Design review of a minibinder against a HAD family hydrolase from Lactobacillales

The target was a HAD family hydrolase from Lactobacillales, with this sequence: MNHFDMTEEFHHIFDPTIPNEPTAFDSKKTLDRAAFKIEEIVEFAYSVSDNNPTTFDQAIDSLHAAIDTAKAKILSKEHVVTDPLIDQVDALSDLLYFTYGSFSLLGVNPGPIMNIIHEANMGKLFPDGQPHYHPVTHKVLKPDNWEQDFAPEAKINQEIQRQRAEGKHSSSL

The starting minibinder had this sequence: GLTKEEQIERFLRLLAASVVQRNPDSGKSPDEFVEQIYQILENQGSLDDEIAEVFDYFSEEEIRAILREQVEEEIAAQ

In silico complex, binder last:
Amino acid sequence: MNHFDMTEEFHHIFDPTIPNEPTAFDSKKTLDRAAFKIEEIVEFAYSVSDNNPTTFDQAIDSLHAAIDTAKAKILSKEHVVTDPLIDQVDALSDLLYFTYGSFSLLGVNPGPIMNIIHEANMGKLFPDGQPHYHPVTHKVLKPDNWEQDFAPEAKINQEIQRQRAEGKHSSSL
Amino acid sequence: GLTKEEQIERFLRLLAASVVQRNPDSGKSPDEFVEQIYQILENQGSLDDEIAEVFDYFSEEEIRAILREQVEEEIAAQ
Repeated sequence: MNHFDMTEEFHHIFDPTIPNEPTAFDSKKTLDRAAFKIEEIVEFAYSVSDNNPTTFDQAIDSLHAAIDTAKAKILSKEHVVTDPLIDQVDALSDLLYFTYGSFSLLGVNPGPIMNIIHEANMGKLFPDGQPHYHPVTHKVLKPDNWEQDFAPEAKINQEIQRQRAEGKHSSSL
Repeated sequence: GLTKEEQIERFLRLLAASVVQRNPDSGKSPDEFVEQIYQILENQGSLDDEIAEVFDYFSEEEIRAILREQVEEEIAAQ
């Protein structure tokens, strides 16, 4: 199963609002989905904070500067959006490419990592066979066994150790 | 449209405006803002060829002058 198929399997259960044809996000959905990605980017920046609040504040300042420059670049070019879907697909494609590029620069194969992540997300299905949601935030809730059975952190750690020992492209060499 | 030099000046002014507007109660002087923004340009210029081109078209003195003019306008507008 490729990584896109994993996300479609998840959405069929947990967010079955997939459109019948290519359809642009409206303003609210665009910004909500962008905010989810920003949270992960902030966690990525936190990884170099050395658990120090001042170092983390400096990392956040660097992200703010990146936003300031990106905004200025877009506005200085006078780009006109004629079909929002094209712009959204182009931006998402670049995000994907940069993300895989970061795994390459880490020396980590994301394939086995994504299997672990997909299993963790699919493990949010409750024993009654149904998803459950927070009534205010609409976040997908975790069943009681999720931390023990599906939480990905220890599994990711084990996979990283395997790749250190055996190489990123083969479990058997 | 705009020449490359005019587009780069527009970029510098938009960057300065964005940084100052995001910090409305900072208490920073124009000189402190100009230094902050110049450091952003140097850091981003090492990562982004389009930003690096700023230094091909303008001297440090010219960049700082453009930034200062815009910073002062933004502070005055607050």

All structures and binding effects described here were predicted by computer, and none was measured.

The first variant combined V19N and R22L, and its predicted effect on target engagement was a large reduction relative to the starting design. On the binder's first helix, Val19 had rested against the target's Asp68, while Arg22 had formed a salt bridge with that aspartate and lain against His64. Leucine cannot pair with a charge, which may explain why no reliable binding arrangement emerged.

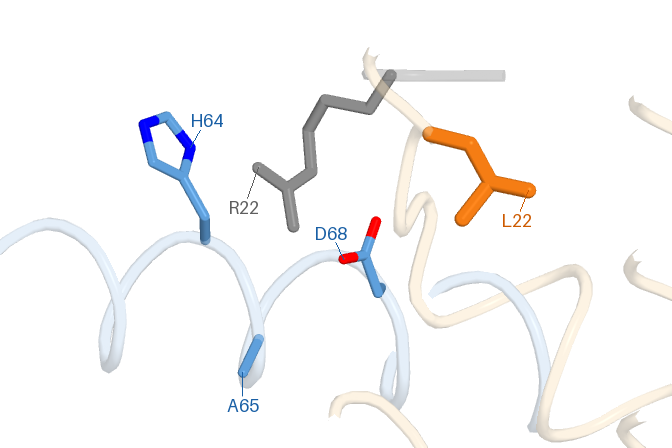
R22L laid onto the earlier design's pose near target His64, Ala65 and Asp68, with the old side chain gray, the new one orange and target residues blue. In every panel, a dashed line is a polar contact in that particular model; a bond that most other predictions lack is treated as absent in the text.

Taken together, F11Q and E50Q appeared to disfavor predicted binding strongly. Binder Phe11, on the first helix, had covered the target's Ala72 and Lys73, and Glu50, on the third, had formed salt bridges with Lys73 and Lys77. The glutamines removed both an aromatic surface and a negative charge, and the complex could not be modelled with confidence.

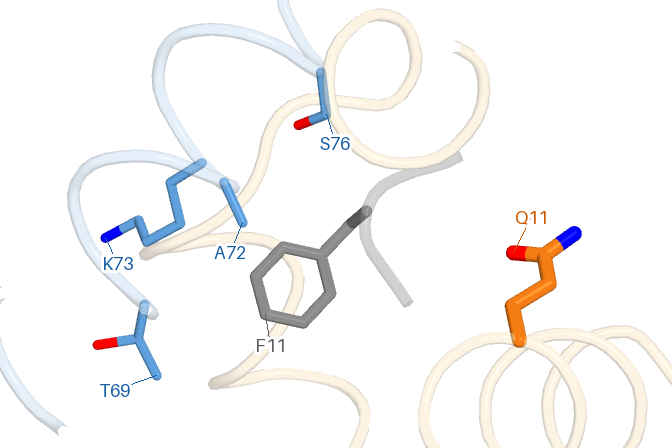
F11Q laid onto the earlier design's pose near target Thr69, Ala72, Lys73 and Ser76.

For F11W with I40L, the computed result was a major setback. Ile40, on the binder's second helix, had sat against the target's Ala65. Both replacements were hydrophobic, yet the variant had no dependable placement, suggesting that size or shape mattered at one or both positions.

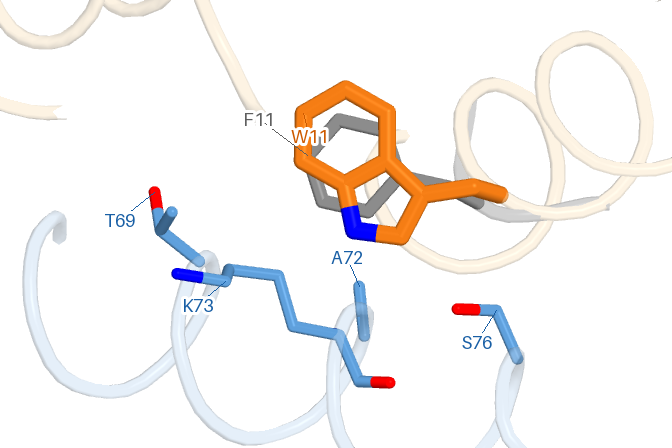
F11W near target Thr69, Ala72, Lys73 and Ser76.

The binder bearing F11L and R22E was predicted to engage the target far less tightly than the running best. Leucine offered less surface than Phe11 to the target's Ala72 and Lys73, and glutamate put a negative charge where Arg22 had paired with Asp68. Either lost packing or repulsion could account for the uncertain pose.

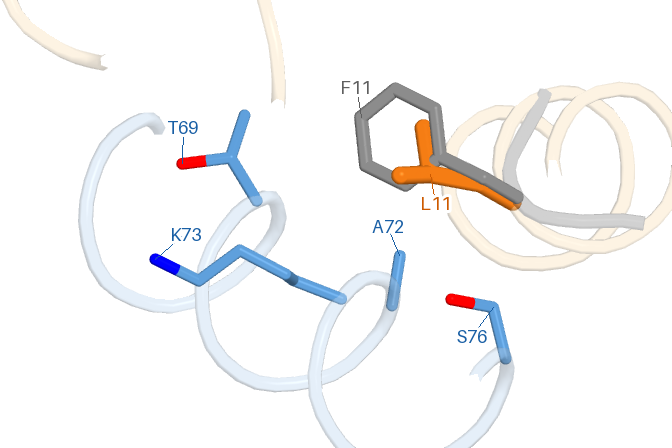
F11L near target Thr69, Ala72, Lys73 and Ser76.

If I had to sum up the prediction for L15H with S18Q, it would be much worse. On the binder's first helix, Leu15 had touched the target's Asp68 and Thr69, and Ser18 had hydrogen-bonded to Asp68. A polar ring and a longer amide may have fitted poorly in this close approach, though no trustworthy pose was available to check.

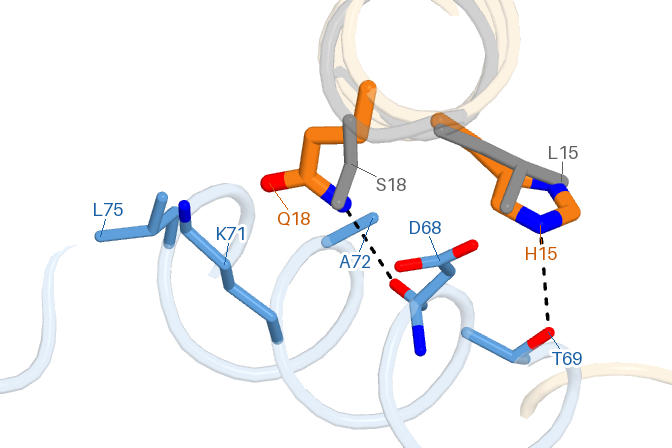
L15H and S18Q near target Asp68, Thr69, Lys71, Ala72 and Leu75.

Incorporating S18I and R22H was expected to reduce affinity. Binder Ile18 touched the target's Asp68, Lys71 and Ala72 but lacked serine's hydrogen bond, while His22 traded arginine's salt bridge and His64 contact for a hydrogen bond to Asp68. Elsewhere in the binder, Gln44 settled against Thr69, Val19 left Asp68, and Arg10 lost its hydrogen bond to the Leu75 backbone. The added packing apparently did not cover the losses.

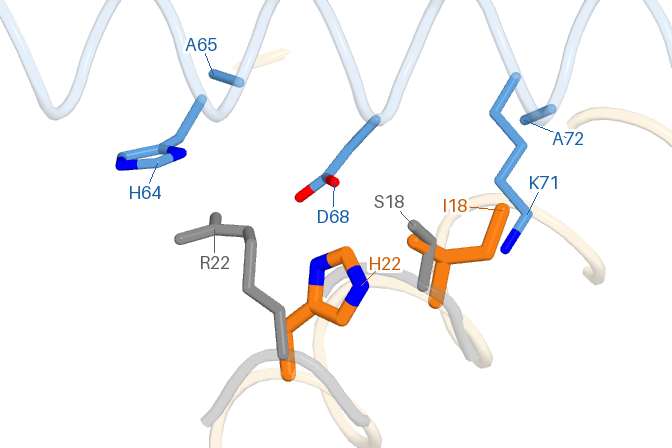
S18I and R22H near target His64, Ala65, Asp68, Lys71 and Ala72.

The modelled effect of F11K and L14K on target engagement was a steep drop, with no credible pose. Binder Leu14, a turn along the helix from Phe11, had nestled against the target's Ala72, Leu75 and Ser76. Two lysines were probably ill suited to a largely nonpolar patch bordered by the target's own positive Lys73.

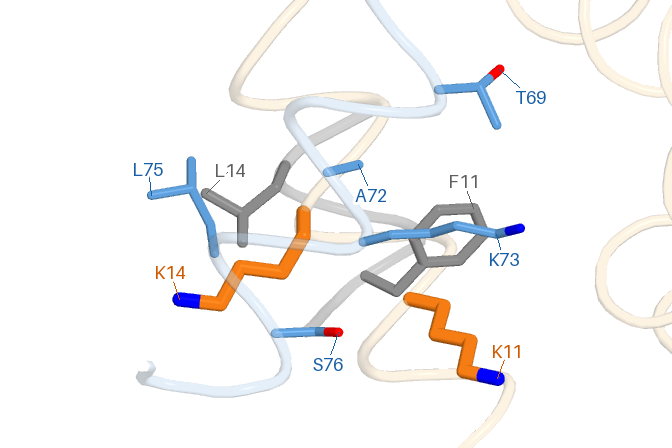
L14K and F11K near target Thr69, Ala72, Lys73, Leu75 and Ser76.

As a pair, F11R and Q44N appeared to disfavor binding in the prediction. Binder Arg11 kept the contacts with target Ala72 and Lys73 and added a hydrogen bond to Ser76. On the second helix, Gln44 had only grazed Ala66 and Thr69, whereas Asn44 hydrogen-bonded to Thr69. However, binder Arg10 lost its bond to the Leu75 backbone and Leu15 left Thr69, so new hydrogen bonds did not amount to a better interface.

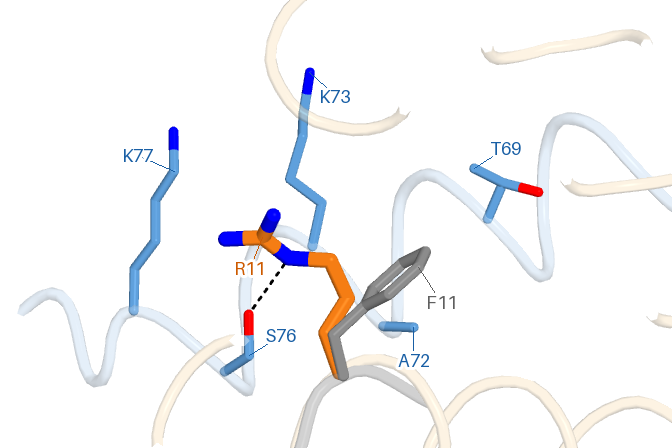
F11R near target Thr69, Ala72, Lys73, Ser76 and Lys77.

In summary, F11P with S18R was a severe predicted setback, leaving the binder's placement unresolved. Proline removed the ring that had covered the target's Ala72 and Lys73, and it tends to disrupt a helix. Arginine could in principle pair with target Asp68, but may have been too bulky for the space Ser18 had occupied.

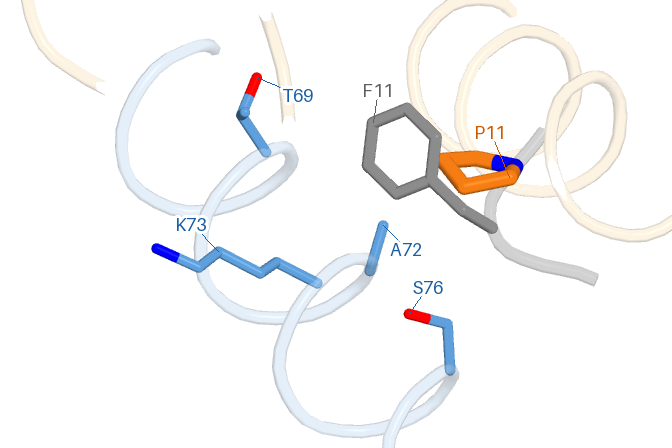
F11P near target Thr69, Ala72, Lys73 and Ser76.

The variant carrying L14F and R22H was modelled as binding less tightly than the running best. Binder Phe14 met the same target residues as leucine had: Ala72, Leu75 and Ser76. His22 again hydrogen-bonded to Asp68 without the salt bridge or the His64 contact, making it the likelier cause, although neither change was tested alone.

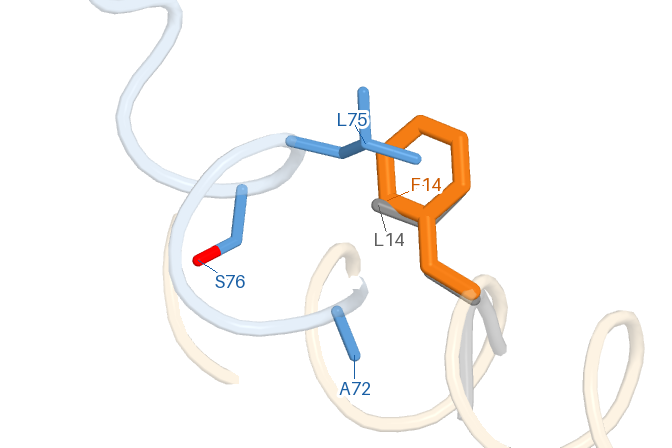
L14F near target Ala72, Leu75 and Ser76.

In a word, the prediction for N43Y with Q44F was better. Position 43 on the binder's second helix made no lasting target contact before or after, but Phe44 lay across the target's Ala65, Ala66 and Thr69, where glutamine had hardly reached. Binder Phe11 also gained Thr69, while Leu15 lost it and Ile51 lost Lys73. A ring covering small, exposed side chains was a plausible source of the gain, though Tyr43 may have contributed. Both changes were carried forward in the new running best.

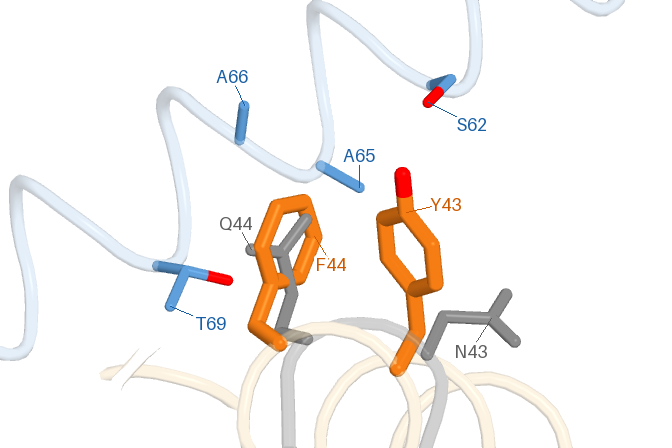
Q44F and N43Y near target Ser62, Ala65, Ala66 and Thr69.

Introducing F11I and R22L was predicted to cut affinity sharply, and no convincing pose remained. Binder Phe11 had by now spanned the target's Thr69, Ala72 and Lys73, a stretch that the smaller, branched isoleucine might not cover. Leucine at 22 once more removed the charge facing Asp68.

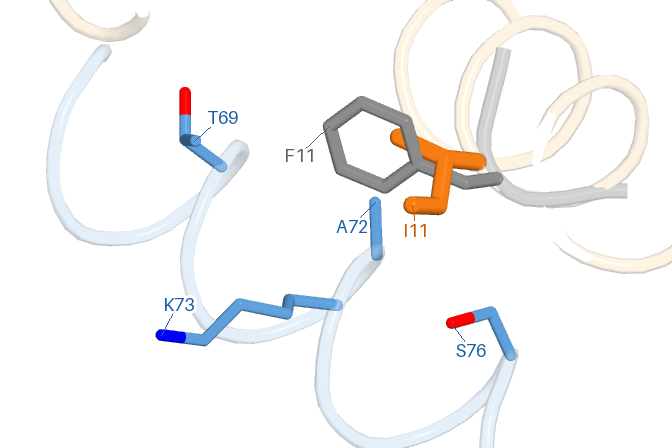
F11I near target Thr69, Ala72, Lys73 and Ser76.

With R10F and R22K, computed target engagement was reduced. In the running best, Arg10 on the first helix hydrogen-bonded to the target's Leu75 backbone, touched Ser76 and formed a salt bridge with Glu78 in the adjoining loop. Phenylalanine, having no polar group, kept only Ser76. Binder Lys22 preserved the Asp68 salt bridge but lost His64, so both changes gave something up.

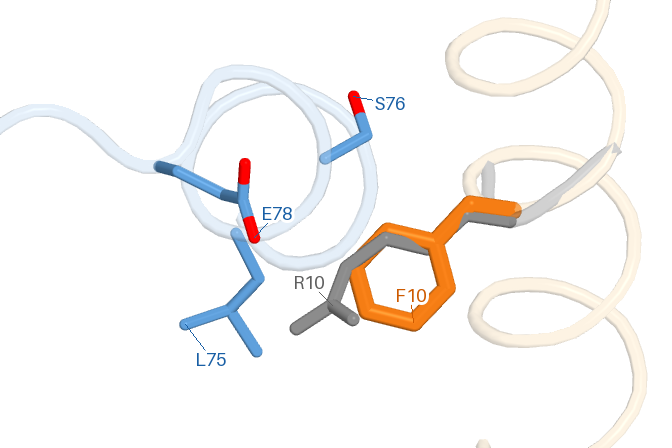
R10F near target Leu75, Ser76 and Glu78.

Taken together, R22K and I40A appeared highly unfavorable for predicted binding. Binder Lys22 again paired with the target's Asp68 and missed His64, while Ala40 no longer held isoleucine's contact with Ala65. The fall was larger than when R22K accompanied R10F, which hinted that bulk at 40 mattered, either against the target or in supporting the binder's fold.

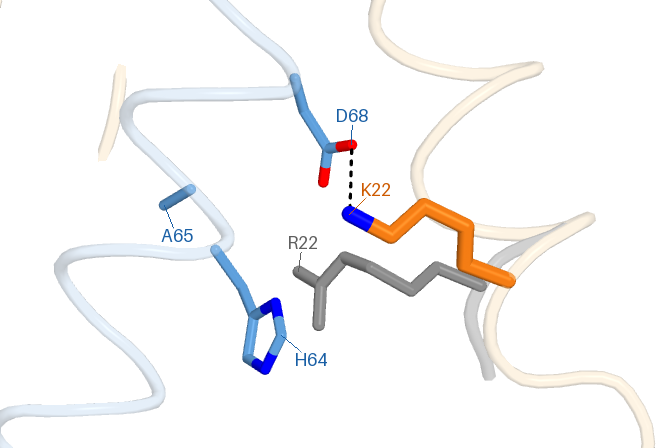
R22K near target His64, Ala65 and Asp68.

The computed verdict on S46G with D49P was an improvement. Neither binder position had a steady contact with the target before or after, so the contacts did not explain it. Glycine near the end of the second helix and proline at the start of the third may have suited the turn between them. Both changes joined the running best.

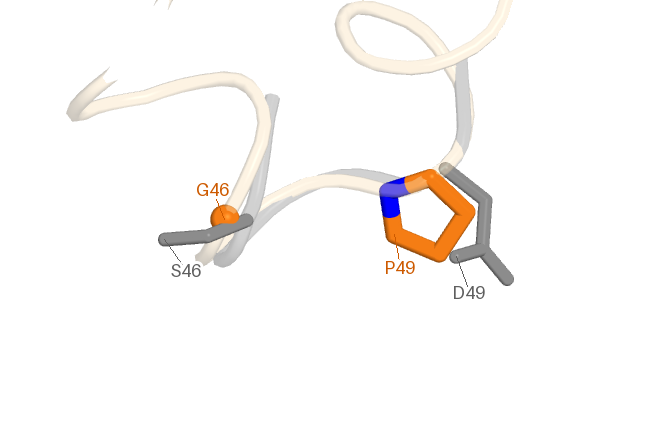
S46G and D49P, with no target residue close enough to be drawn.

The binder bearing Q7R and Q70R was predicted to engage the target about as tightly as the running best. Arg7, on the binder's first helix, touched the target's Ser76 just as glutamine had, and position 70, on the fourth, stayed clear of the target. The added charges found no target partners, and neither change was kept.

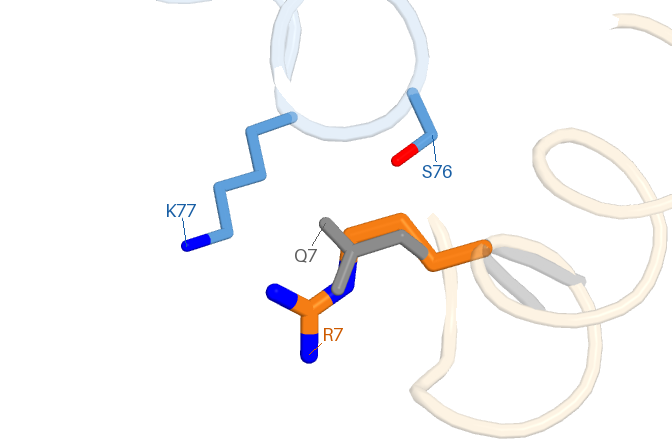
Q7R near target Ser76 and Lys77.

Put briefly, the prediction for L15Y with F44V was far worse, with no settled pose. Tyrosine may have crowded the spot where binder Leu15 met the target's Asp68, and valine was probably too short to cover Ala65, Ala66 and Thr69 as Phe44 had.

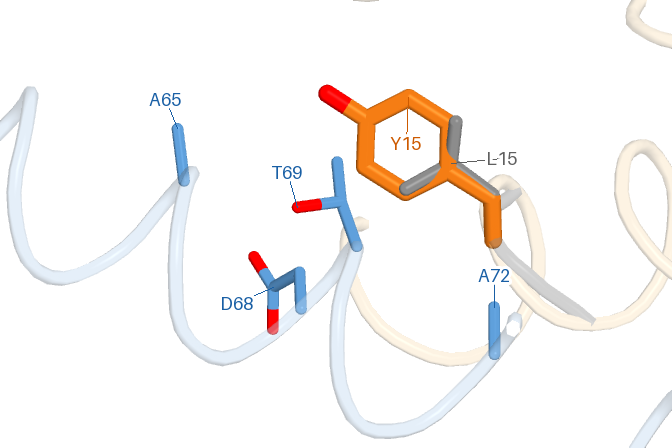
L15Y near target Ala65, Asp68, Thr69 and Ala72.

Incorporating F44Y and E50T was expected to lower affinity. Binder Tyr44 retained the ring's contacts and added a hydrogen bond to the backbone of the target's Ala66. Thr50 still touched Lys73 but lacked glutamate's salt bridges to Lys73 and Lys77. That loss seemed the likelier cause, although a cost from the tyrosine could not be excluded.

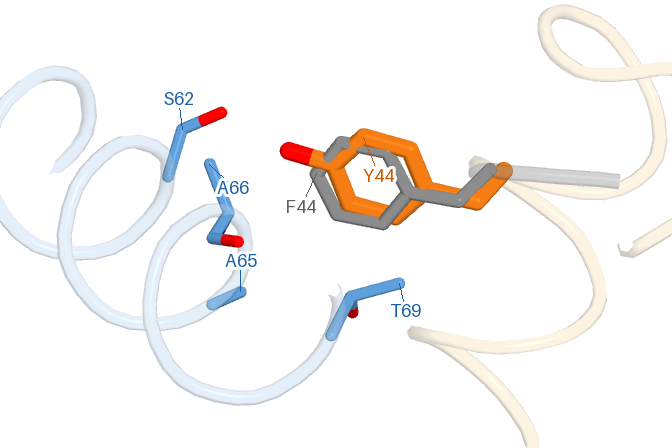
F44Y near target Ser62, Ala65, Ala66 and Thr69.

The best design overall carried N43Y, Q44F, S46G and D49P. It had a confidently modelled interface and was predicted to bind far better than the start.

Its sequence was: GLTKEEQIERFLRLLAASVVQRNPDSGKSPDEFVEQIYQILEYFGGLDPEIAEVFDYFSEEEIRAILREQVEEEIAAQ

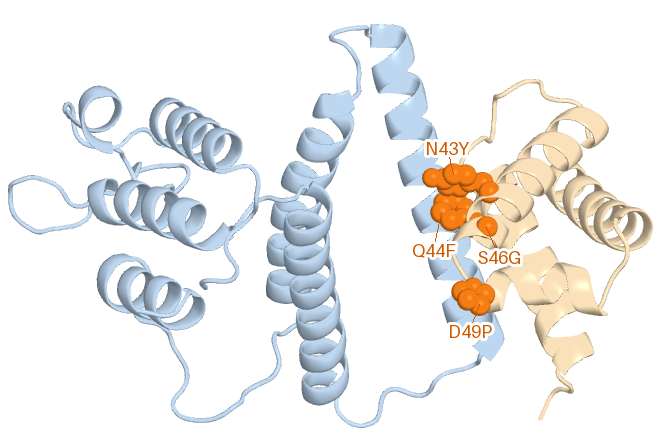
The final complex, with the target pale blue, the binder pale orange and side chains that differ from the start as orange spheres.

The predictions favored a binder that covered the target helix from His64 to Lys77 with hydrophobic side chains and met its charges with opposite ones. The packing came from binder Phe11 over target Thr69, Ala72 and Lys73, Leu14 against Ala72, Leu75 and Ser76, Ile40 against Ala65, Phe44 across Ala65, Ala66 and Thr69, and Ile51 against Thr69. Around target Asp68, they favored a small hydrogen-bonding Ser18, aliphatic Leu15 and Val19, and a long, positive Arg22 that also reached His64. At the other end, binder Arg10 held the Leu75 backbone and Glu78, while acidic Asp48 and Glu50 paired with Lys73, and Glu50 also with Lys77. Gly46 and Pro49 were favored together, away from the interface.

Every variant altered two positions, so the individual preferences remain inferences. With that caveat, the predictions argued against replacing Phe11 or Arg22, even with similar residues, and against enlarging positions 15 and 18, shrinking 40 and 44, putting lysine on the nonpolar patch, or giving up salt bridges in exchange for hydrogen bonds.